# Edits to a nanobody interface against a tail assembly chaperone

Target, the tail assembly chaperone from Nymbaxtervirinae (possibly one domain of it): MSDREFRAQLVHETTRLQPVALQIVDSVHSSGDDAGARFLDAVAEAEEVGGPMWRTSLLMVLAALVPQDRSIHSLIAWAQEDAA

Starting nanobody, with residues numbered sequentially along the chain: QVQLQESGGGLVQAGGSLRLSCAASGQTFSIKSVGWFRQAPGKEREFVALIYSDVDLTYYADSVQGRFTISRDNAETTVYLQMNSLKPEDTAVYYCAAAPRYASVRPSHYDYWGQGTQVTVSS

Predicted structure:
């Protein structure tokens, strides 16, 4: 696969994976009993729709969604939500 | 509680166009995702298109890409599906669906469903 073909395939896969990536973001911020199941379902969908490099493509989309102007403590504050 | 009502279905010849509407009522401020699905007799319900309320992104099934356009009227709680270059294979009952989260292409991702509108494309 040429560099041009690789880049074209990557653009194709990342475009197809945008809804899946948003679904993953939503599931990790959810507090419902089914959040883990929704996360795993989204990963399975990524394999189904993403193509031969879907793991790399999904990681790239998810990484691109991380705001560059916030601390890591601020970004993971959702994991510190009170279970009360 | 969200209620969805589809309209705009009908009979059209191949190559023609139709515009479907999905009117939402109730607690519509909670909706983040609206999708269109379709079901032909004897087949499973399949994804057609989706739009999000707070992210500028639309997404389409490969079979309709370039022919169908999903859009939204910001003055009303209505989502549209413009269907151009219709083919007999597009014949189905079309459903709109909504979710209070970012949803993707599976029917199980959506909480609220309309009753459907029939689209028939004759050759």
């Amino acid at each position: 696969m040429s560099d041009r073909e690789f880049r074209a395939q990557l653009v194709h896969e990342t475009t197809r994976l945008q809804p899946v990536a948003l679904q993953i973001v939503d599931s990790v911020h959810s507090s419902g009993d089914d959040a883990g199941a929704r996360f795993l379902d989204a990963v399975a969908e990524a394999e189904e729709v993403g193509g031969p490099m879907w793991r790399t493509s999904l990681l790239m989309v998810l990484a691109a969604l991380v705001p560059q102007d916030r601390s890591i403590h601020s970004l993971i504050a959702w994991a510190q939500e009170d279970a009360a | 509680q969200v209620q969805l009502q589809e309209s705009g279905g009908g009979l059209v010849q191949a190559g023609g166009s139709l515009r479907l509407s999905c009117a939402a009522s109730g607690q519509t401020f909670s909706i983040k995702s609206v999708g269109w699905f379709r079901q032909a007799p004897g087949k499973e319900r399949e994804f057609v298109a989706l739009i999000y309320s707070d992210v500028d992104l639309t997404y389409y099934a490969d079979s309709v890409q370039g022919r169908f356009t999903i859009s939204r009227d910001n003055a009303e709680t209505t989502v549209y599906l413009q269907m151009n270059s219709l083919k007999p294979e597009d014949t189905a009952v079309y459903y709109c669906a909504a979710a209070p989260r970012y949803a993707s292409v599976r029917p199980s991702h959506y909480d609220y469903w309309g009753q459907g509108t029939q689209v028939t494309v004759s050759s």

All structures and binding outcomes described here are computed estimates, and only experiments could confirm them.

## CDR2 beside R16, Q18 and P19

Trial 1 makes the edit Y59M in CDR2, with the starting design as the baseline. Y59 lies against the target's R16 and P19, offering an aromatic ring to a charged side chain and a proline. By the model, the edited design is about as likely to bind as the baseline, so Y59 stays. The predicted structure does not place M59 reliably, so no new contacts can be read from it. Methionine is also largely apolar, which may be enough to stand in for the ring.

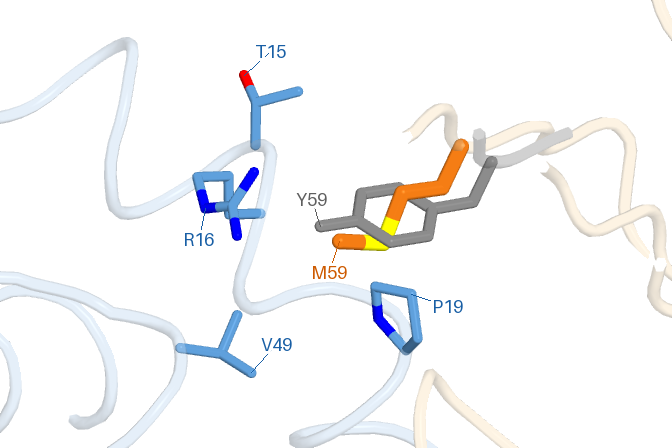
Y59M in CDR2, with the old side chain in gray, the new one in orange and target residues T15, R16, P19 and V49 in blue. These views use one predicted model apiece and draw its polar contacts as dashes; the description keeps to bonds found in a majority of the models.

Trial 2 turns to another CDR2 residue with L57W. In the baseline, L57 packs against the target's Q18, a modest contact made by a medium-sized apolar side chain. The edit is disfavored by the calculation, and L57 is kept. No dependable position emerges for W57. Tryptophan is much larger than leucine, so a likely reason is that this spot has little room for the extra bulk.

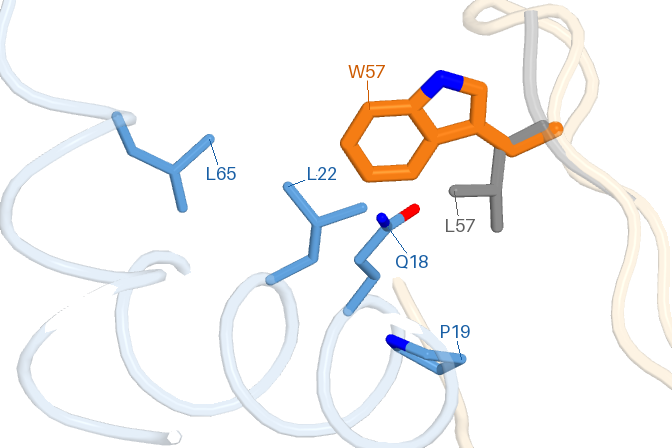
L57W in CDR2, shown with target residues Q18, P19, L22 and L65.

## CDR3 beside the target's acidic residues

Trial 3 makes the edit R106E in CDR3. R106 forms salt bridges with the target's D41 and E48 and also packs on E45, so one positive side chain serves three acidic residues. With the edit, the design is less likely to bind, by the model, and R106 remains. The new side chain has no trustworthy placement, but the charge argument is simple: glutamate would bring a negative charge to an already negative patch, probably replacing attraction with repulsion.

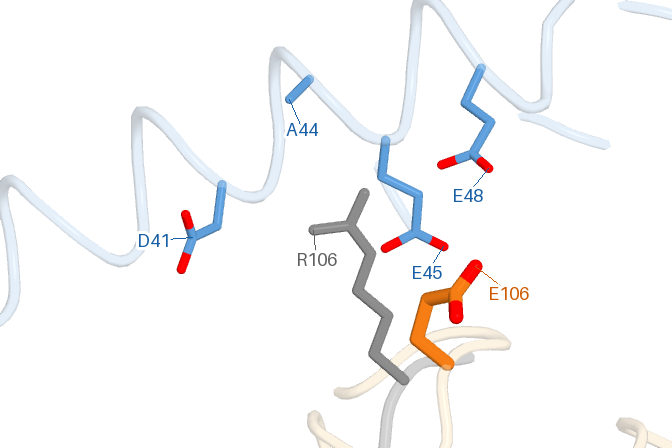
R106E in CDR3, shown with target residues D41, A44, E45 and E48.

## Around L22 and D26

Trial 4 makes the edit Y52R in CDR2. Y52 rests its aromatic ring on the target's L22, an apolar contact. The calculation disfavors the change, and the baseline keeps Y52. Where R52 would sit is uncertain. The probable difficulty is that a charged side chain is a poor partner for leucine.

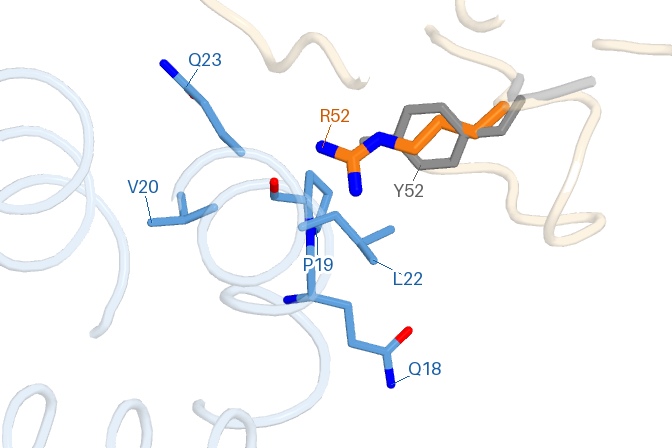
Y52R in CDR2, with the variant laid onto the earlier design's pose and target residues Q18, P19, V20, L22 and Q23 drawn.

Trial 5 makes the edit Y102H in CDR3. Y102 packs against two different neighbors on the target, apolar L22 and acidic D26. This edit is favored by the calculation, and H102 joins the baseline. Histidine keeps the packing on both residues and adds hydrogen bonds to D26, one from its side chain and another from its own backbone. A smaller, more polar ring seems to suit a site that pairs a leucine with an acid.

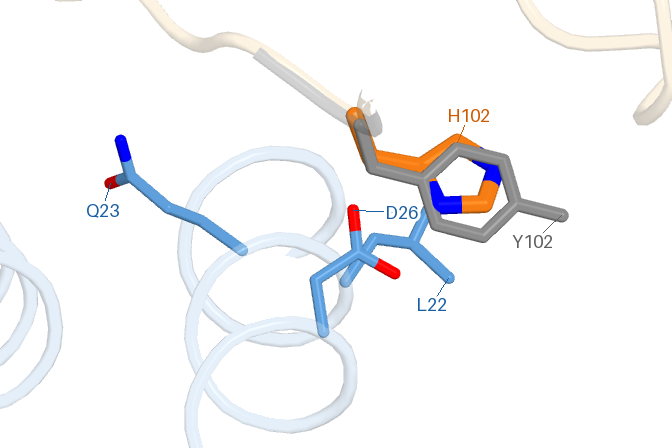
Y102H in CDR3, shown with target residues L22, Q23 and D26.

Trial 6 makes the edit H102V at the same CDR3 position. H102 now packs on the target's L22 and D26 and hydrogen-bonds to D26 through both side chain and backbone. The variant is far less likely to bind, by the model, so H102 stays. V102 cannot be placed with confidence. Valine is apolar and could not replace the side chain's hydrogen bond to D26, which probably accounts for part of the loss.

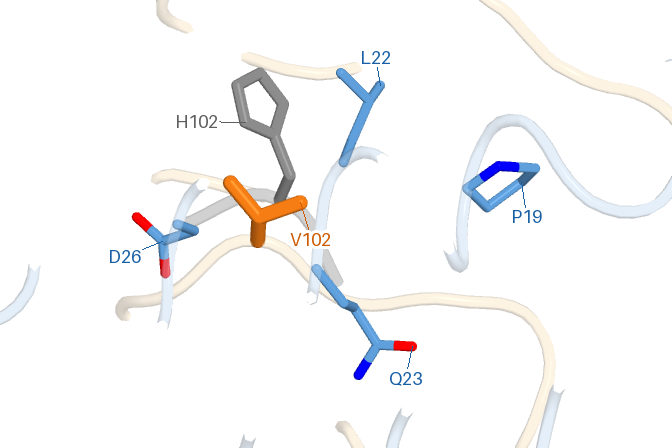
H102V in CDR3, shown with target residues P19, L22, Q23 and D26.

Trial 7 makes the edit H102R. The residue being replaced has the same contacts as before: packing on the target's L22 and D26, and hydrogen bonds to D26. The calculation strongly disfavors arginine, and H102 is retained. This is not what charge alone would suggest, since a positive side chain might be expected to pair with D26. The model gives R102 no reliable position, and the contacts do not explain the result.

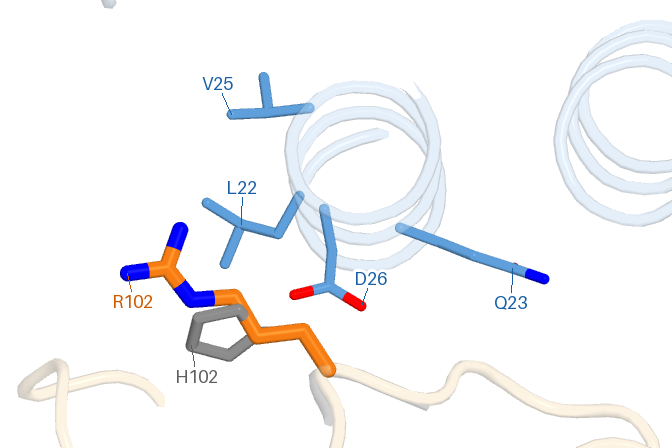
H102R in CDR3, shown with target residues L22, Q23, V25 and D26.

## Around P19 and E45

Trial 8 makes the edit S104P in CDR3. S104 packs on the target's P19 and Q23, and its side chain hydrogen-bonds to E45. With proline the design is less likely to bind, by the model, and S104 remains in the baseline. P104 has no well-defined placement. Proline lacks serine's hydroxyl, so the hydrogen bond to E45 could not be kept, a plausible source of the drop.

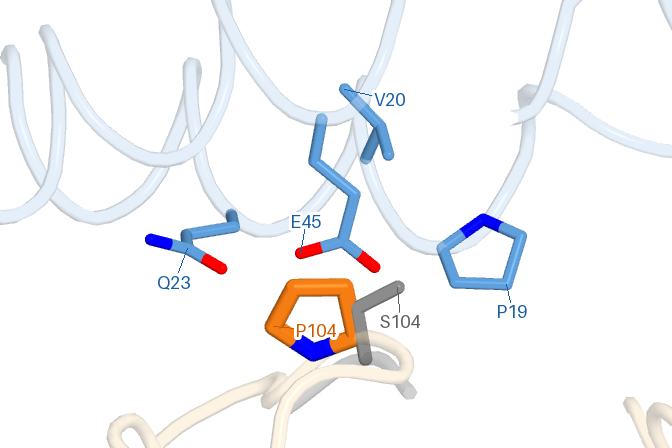
S104P in CDR3, shown with target residues P19, V20, Q23 and E45.

Trial 9 makes the edit Y52R again, this time in the baseline that carries H102. Here Y52 packs on the target's P19 as well as L22. The edit is strongly disfavored by the calculation, and Y52 stays. As before, R52 cannot be located with confidence. The same inference holds: a charged side chain is poorly matched to a proline and a leucine.

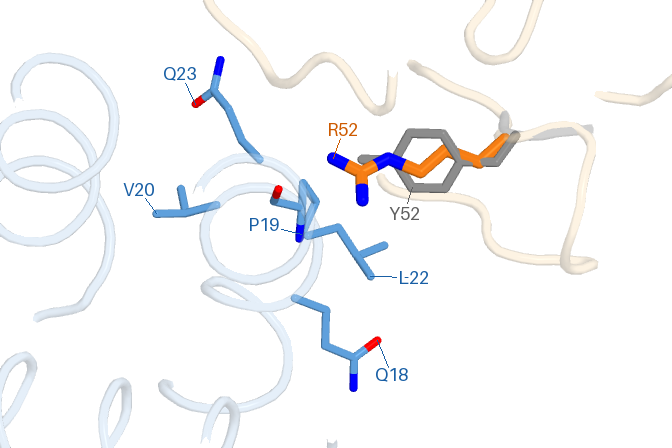
Y52R in CDR2 of the H102 design, with the variant laid onto the earlier design's pose and target residues Q18, P19, V20, L22 and Q23 drawn.

Trial 10 combines two CDR3 edits, S104F + H109Q. S104 packs on the target's P19 and Q23 and hydrogen-bonds to E45, while H109 packs on Q23 and hydrogen-bonds to it. Together the edits are favored by the calculation, and both enter the baseline. F104 covers the target's P19, V20, E45 and V49, and Q109 hydrogen-bonds to Q23 and E45. Elsewhere, L57 gains packing on P19 while L50 loses it, and R106 exchanges its salt bridge with D41 for one with E45. Broader apolar packing by F104 may contribute, but this trial cannot divide the credit between the edits.

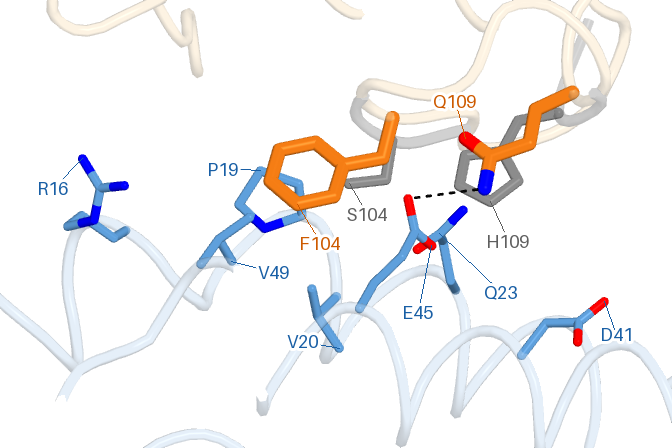
S104F + H109Q in CDR3, shown with target residues R16, P19, V20, Q23, D41, E45 and V49.

Trial 11 makes the edit L57E in CDR2. L57 now packs on both Q18 and P19 of the target. By the model, the variant is about as likely to bind as the baseline, and L57 is kept. E57 makes only slight contact with Q18. Around it, Y59 gains packing and a hydrogen bond to Q18 but no longer packs on R16, while V105 gains a backbone hydrogen bond to E45 and R106 loses its salt bridge there. These gains and losses may roughly cancel.

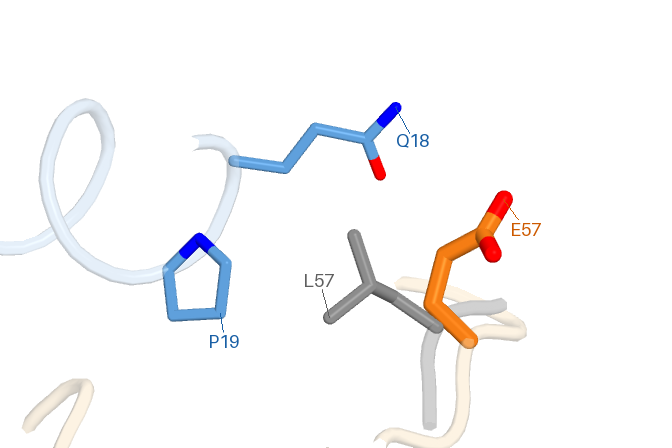
L57E in CDR2, shown with target residues Q18 and P19.

Trial 12 makes the edit F104V in CDR3. F104 spreads over the target's P19, V20, E45 and V49. The smaller side chain is disfavored by the calculation, so F104 stays. V104 still packs on P19, V20 and E45, but it touches Q23 rather than V49. V105 gains packing and a backbone hydrogen bond at E45, whereas R106 loses its salt bridge with that residue. Valine is apolar too, so its smaller size is the likelier weakness.

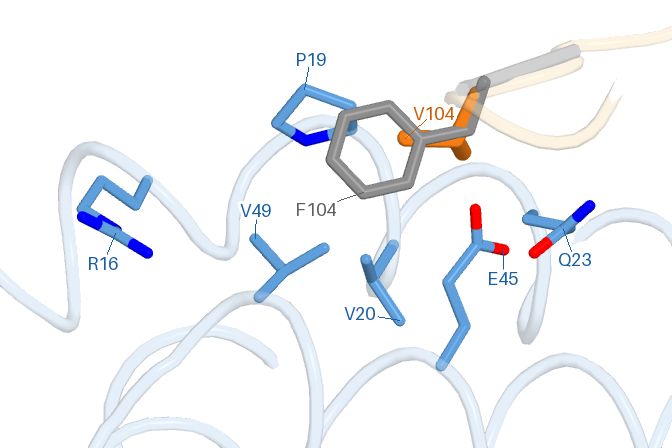
F104V in CDR3, shown with target residues R16, P19, V20, Q23, E45 and V49.

Trial 13 makes the edit V105L in CDR3. In the baseline, V105 only grazes the target's E45. The edited design is more likely to bind, by the model, and L105 is carried forward. L105 packs on E45, and its backbone hydrogen-bonds to the same residue. Leucine's extra length probably helps it make the fuller contact.

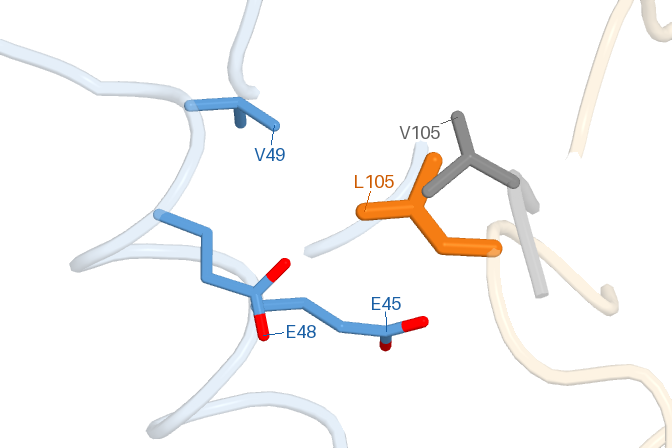
V105L in CDR3, shown with target residues E45, E48 and V49.

Trial 14 makes the edit F104W. F104 still covers the target's P19, V20, E45 and V49. Tryptophan is strongly disfavored by the calculation, and F104 remains. W104 packs on the same four residues, so the direct contacts do not show the problem. Its neighbors do change: Y52 and L57 lose their packing on P19, and Y59 swaps a hydrogen bond to R16 for one to Q18. H102 gains a backbone hydrogen bond to Q23. The bulkier ring system may be crowding the CDR2 residues away from P19.

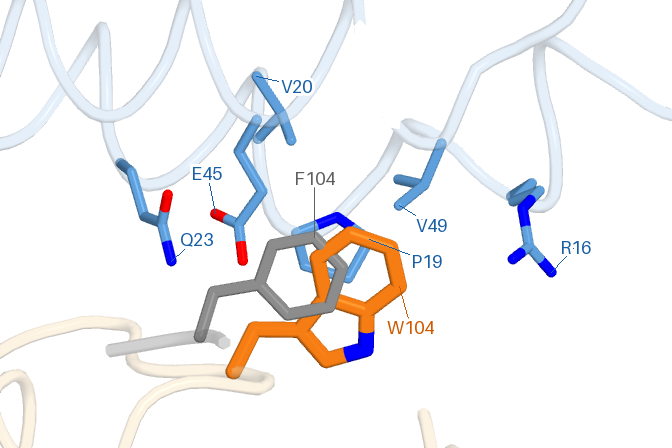
F104W in CDR3, shown with target residues R16, P19, V20, Q23, E45 and V49.

Trial 15 makes the edit F104N, replacing the same aromatic packing on the target's P19, V20, E45 and V49. The result is far less likely to bind, by the model, and F104 is kept. N104 has no clear position. Asparagine is small and polar, so it probably cannot supply the apolar cover that phenylalanine gives P19, V20 and V49.

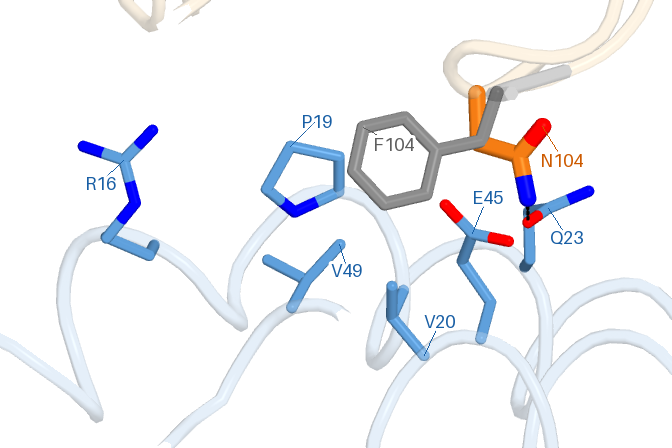
F104N in CDR3, shown with target residues R16, P19, V20, Q23, E45 and V49.

## CDR2 and CDR3 together

Trial 16 combines L57F in CDR2 with R106G in CDR3. L57 packs on the target's Q18 and P19; R106 packs on E45 and forms a salt bridge with E48. The pair is strongly disfavored by the calculation, and neither edit is adopted. Neither new residue is placed reliably. Glycine has no side chain with which to keep the salt bridge, a likely part of the loss, but the separate effect of L57F is unknown.

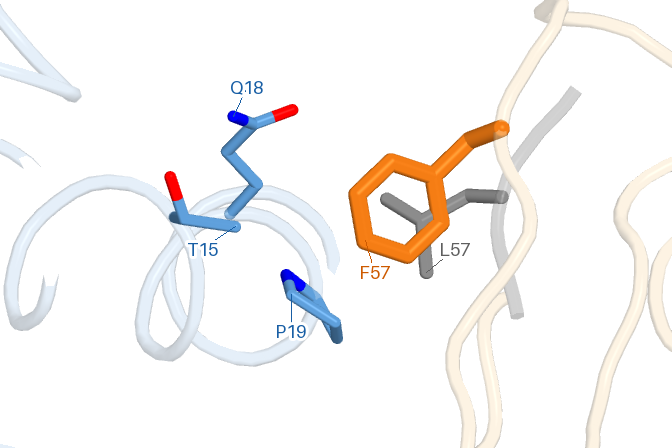
L57F in CDR2, from the L57F + R106G design, shown with target residues T15, Q18 and P19.

## The resulting design

The overall best is the baseline left after these trials, carrying Y102H, S104F, V105L and H109Q. By the model, it is far more likely to bind than the starting design, though confidence in its predicted interface is only moderate.

Best design: QVQLQESGGGLVQAGGSLRLSCAASGQTFSIKSVGWFRQAPGKEREFVALIYSDVDLTYYADSVQGRFTISRDNAETTVYLQMNSLKPEDTAVYYCAAAPRHAFLRPSQYDYWGQGTQVTVSS

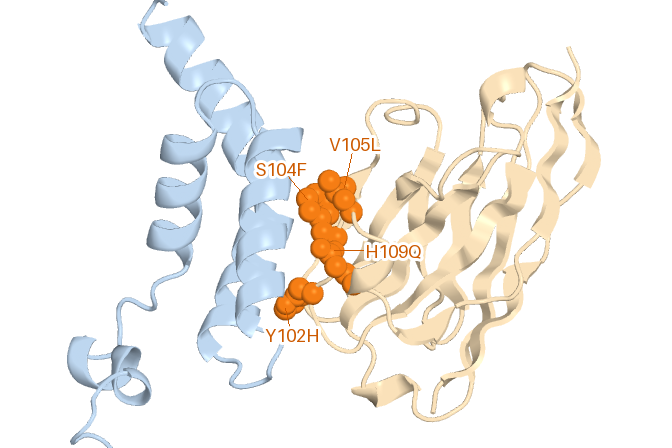
The whole complex, with the target in pale blue, the nanobody in pale orange and the side chains that differ from the start as orange spheres.

## What this target wants from a binder

The predictions favor an apolar center flanked by polar and charged contacts. At position 104, phenylalanine is preferred to valine, tryptophan and asparagine for covering the target's P19, V20 and V49. Its advantage over serine was seen only alongside H109Q, so that comparison stays open. Leucine at 105 is favored over valine beside E45.

Position 102 favors histidine, which can pack on L22 and hydrogen-bond to D26; tyrosine, valine and arginine all fare worse. At 106, a positive side chain suits the acidic group around E45 and E48. Glutamate is disfavored there, and the poor result with glycine fits, though it came with a second edit.

In CDR2, the predictions favor an aromatic residue at 52 over arginine, which does worse in both backgrounds tried. Position 57 tolerates leucine or glutamate but not tryptophan, and 59 accepts tyrosine or methionine. What to avoid, then, is negative charge at 106, positive charge at 52 or 102, and either too much or too little bulk at 104.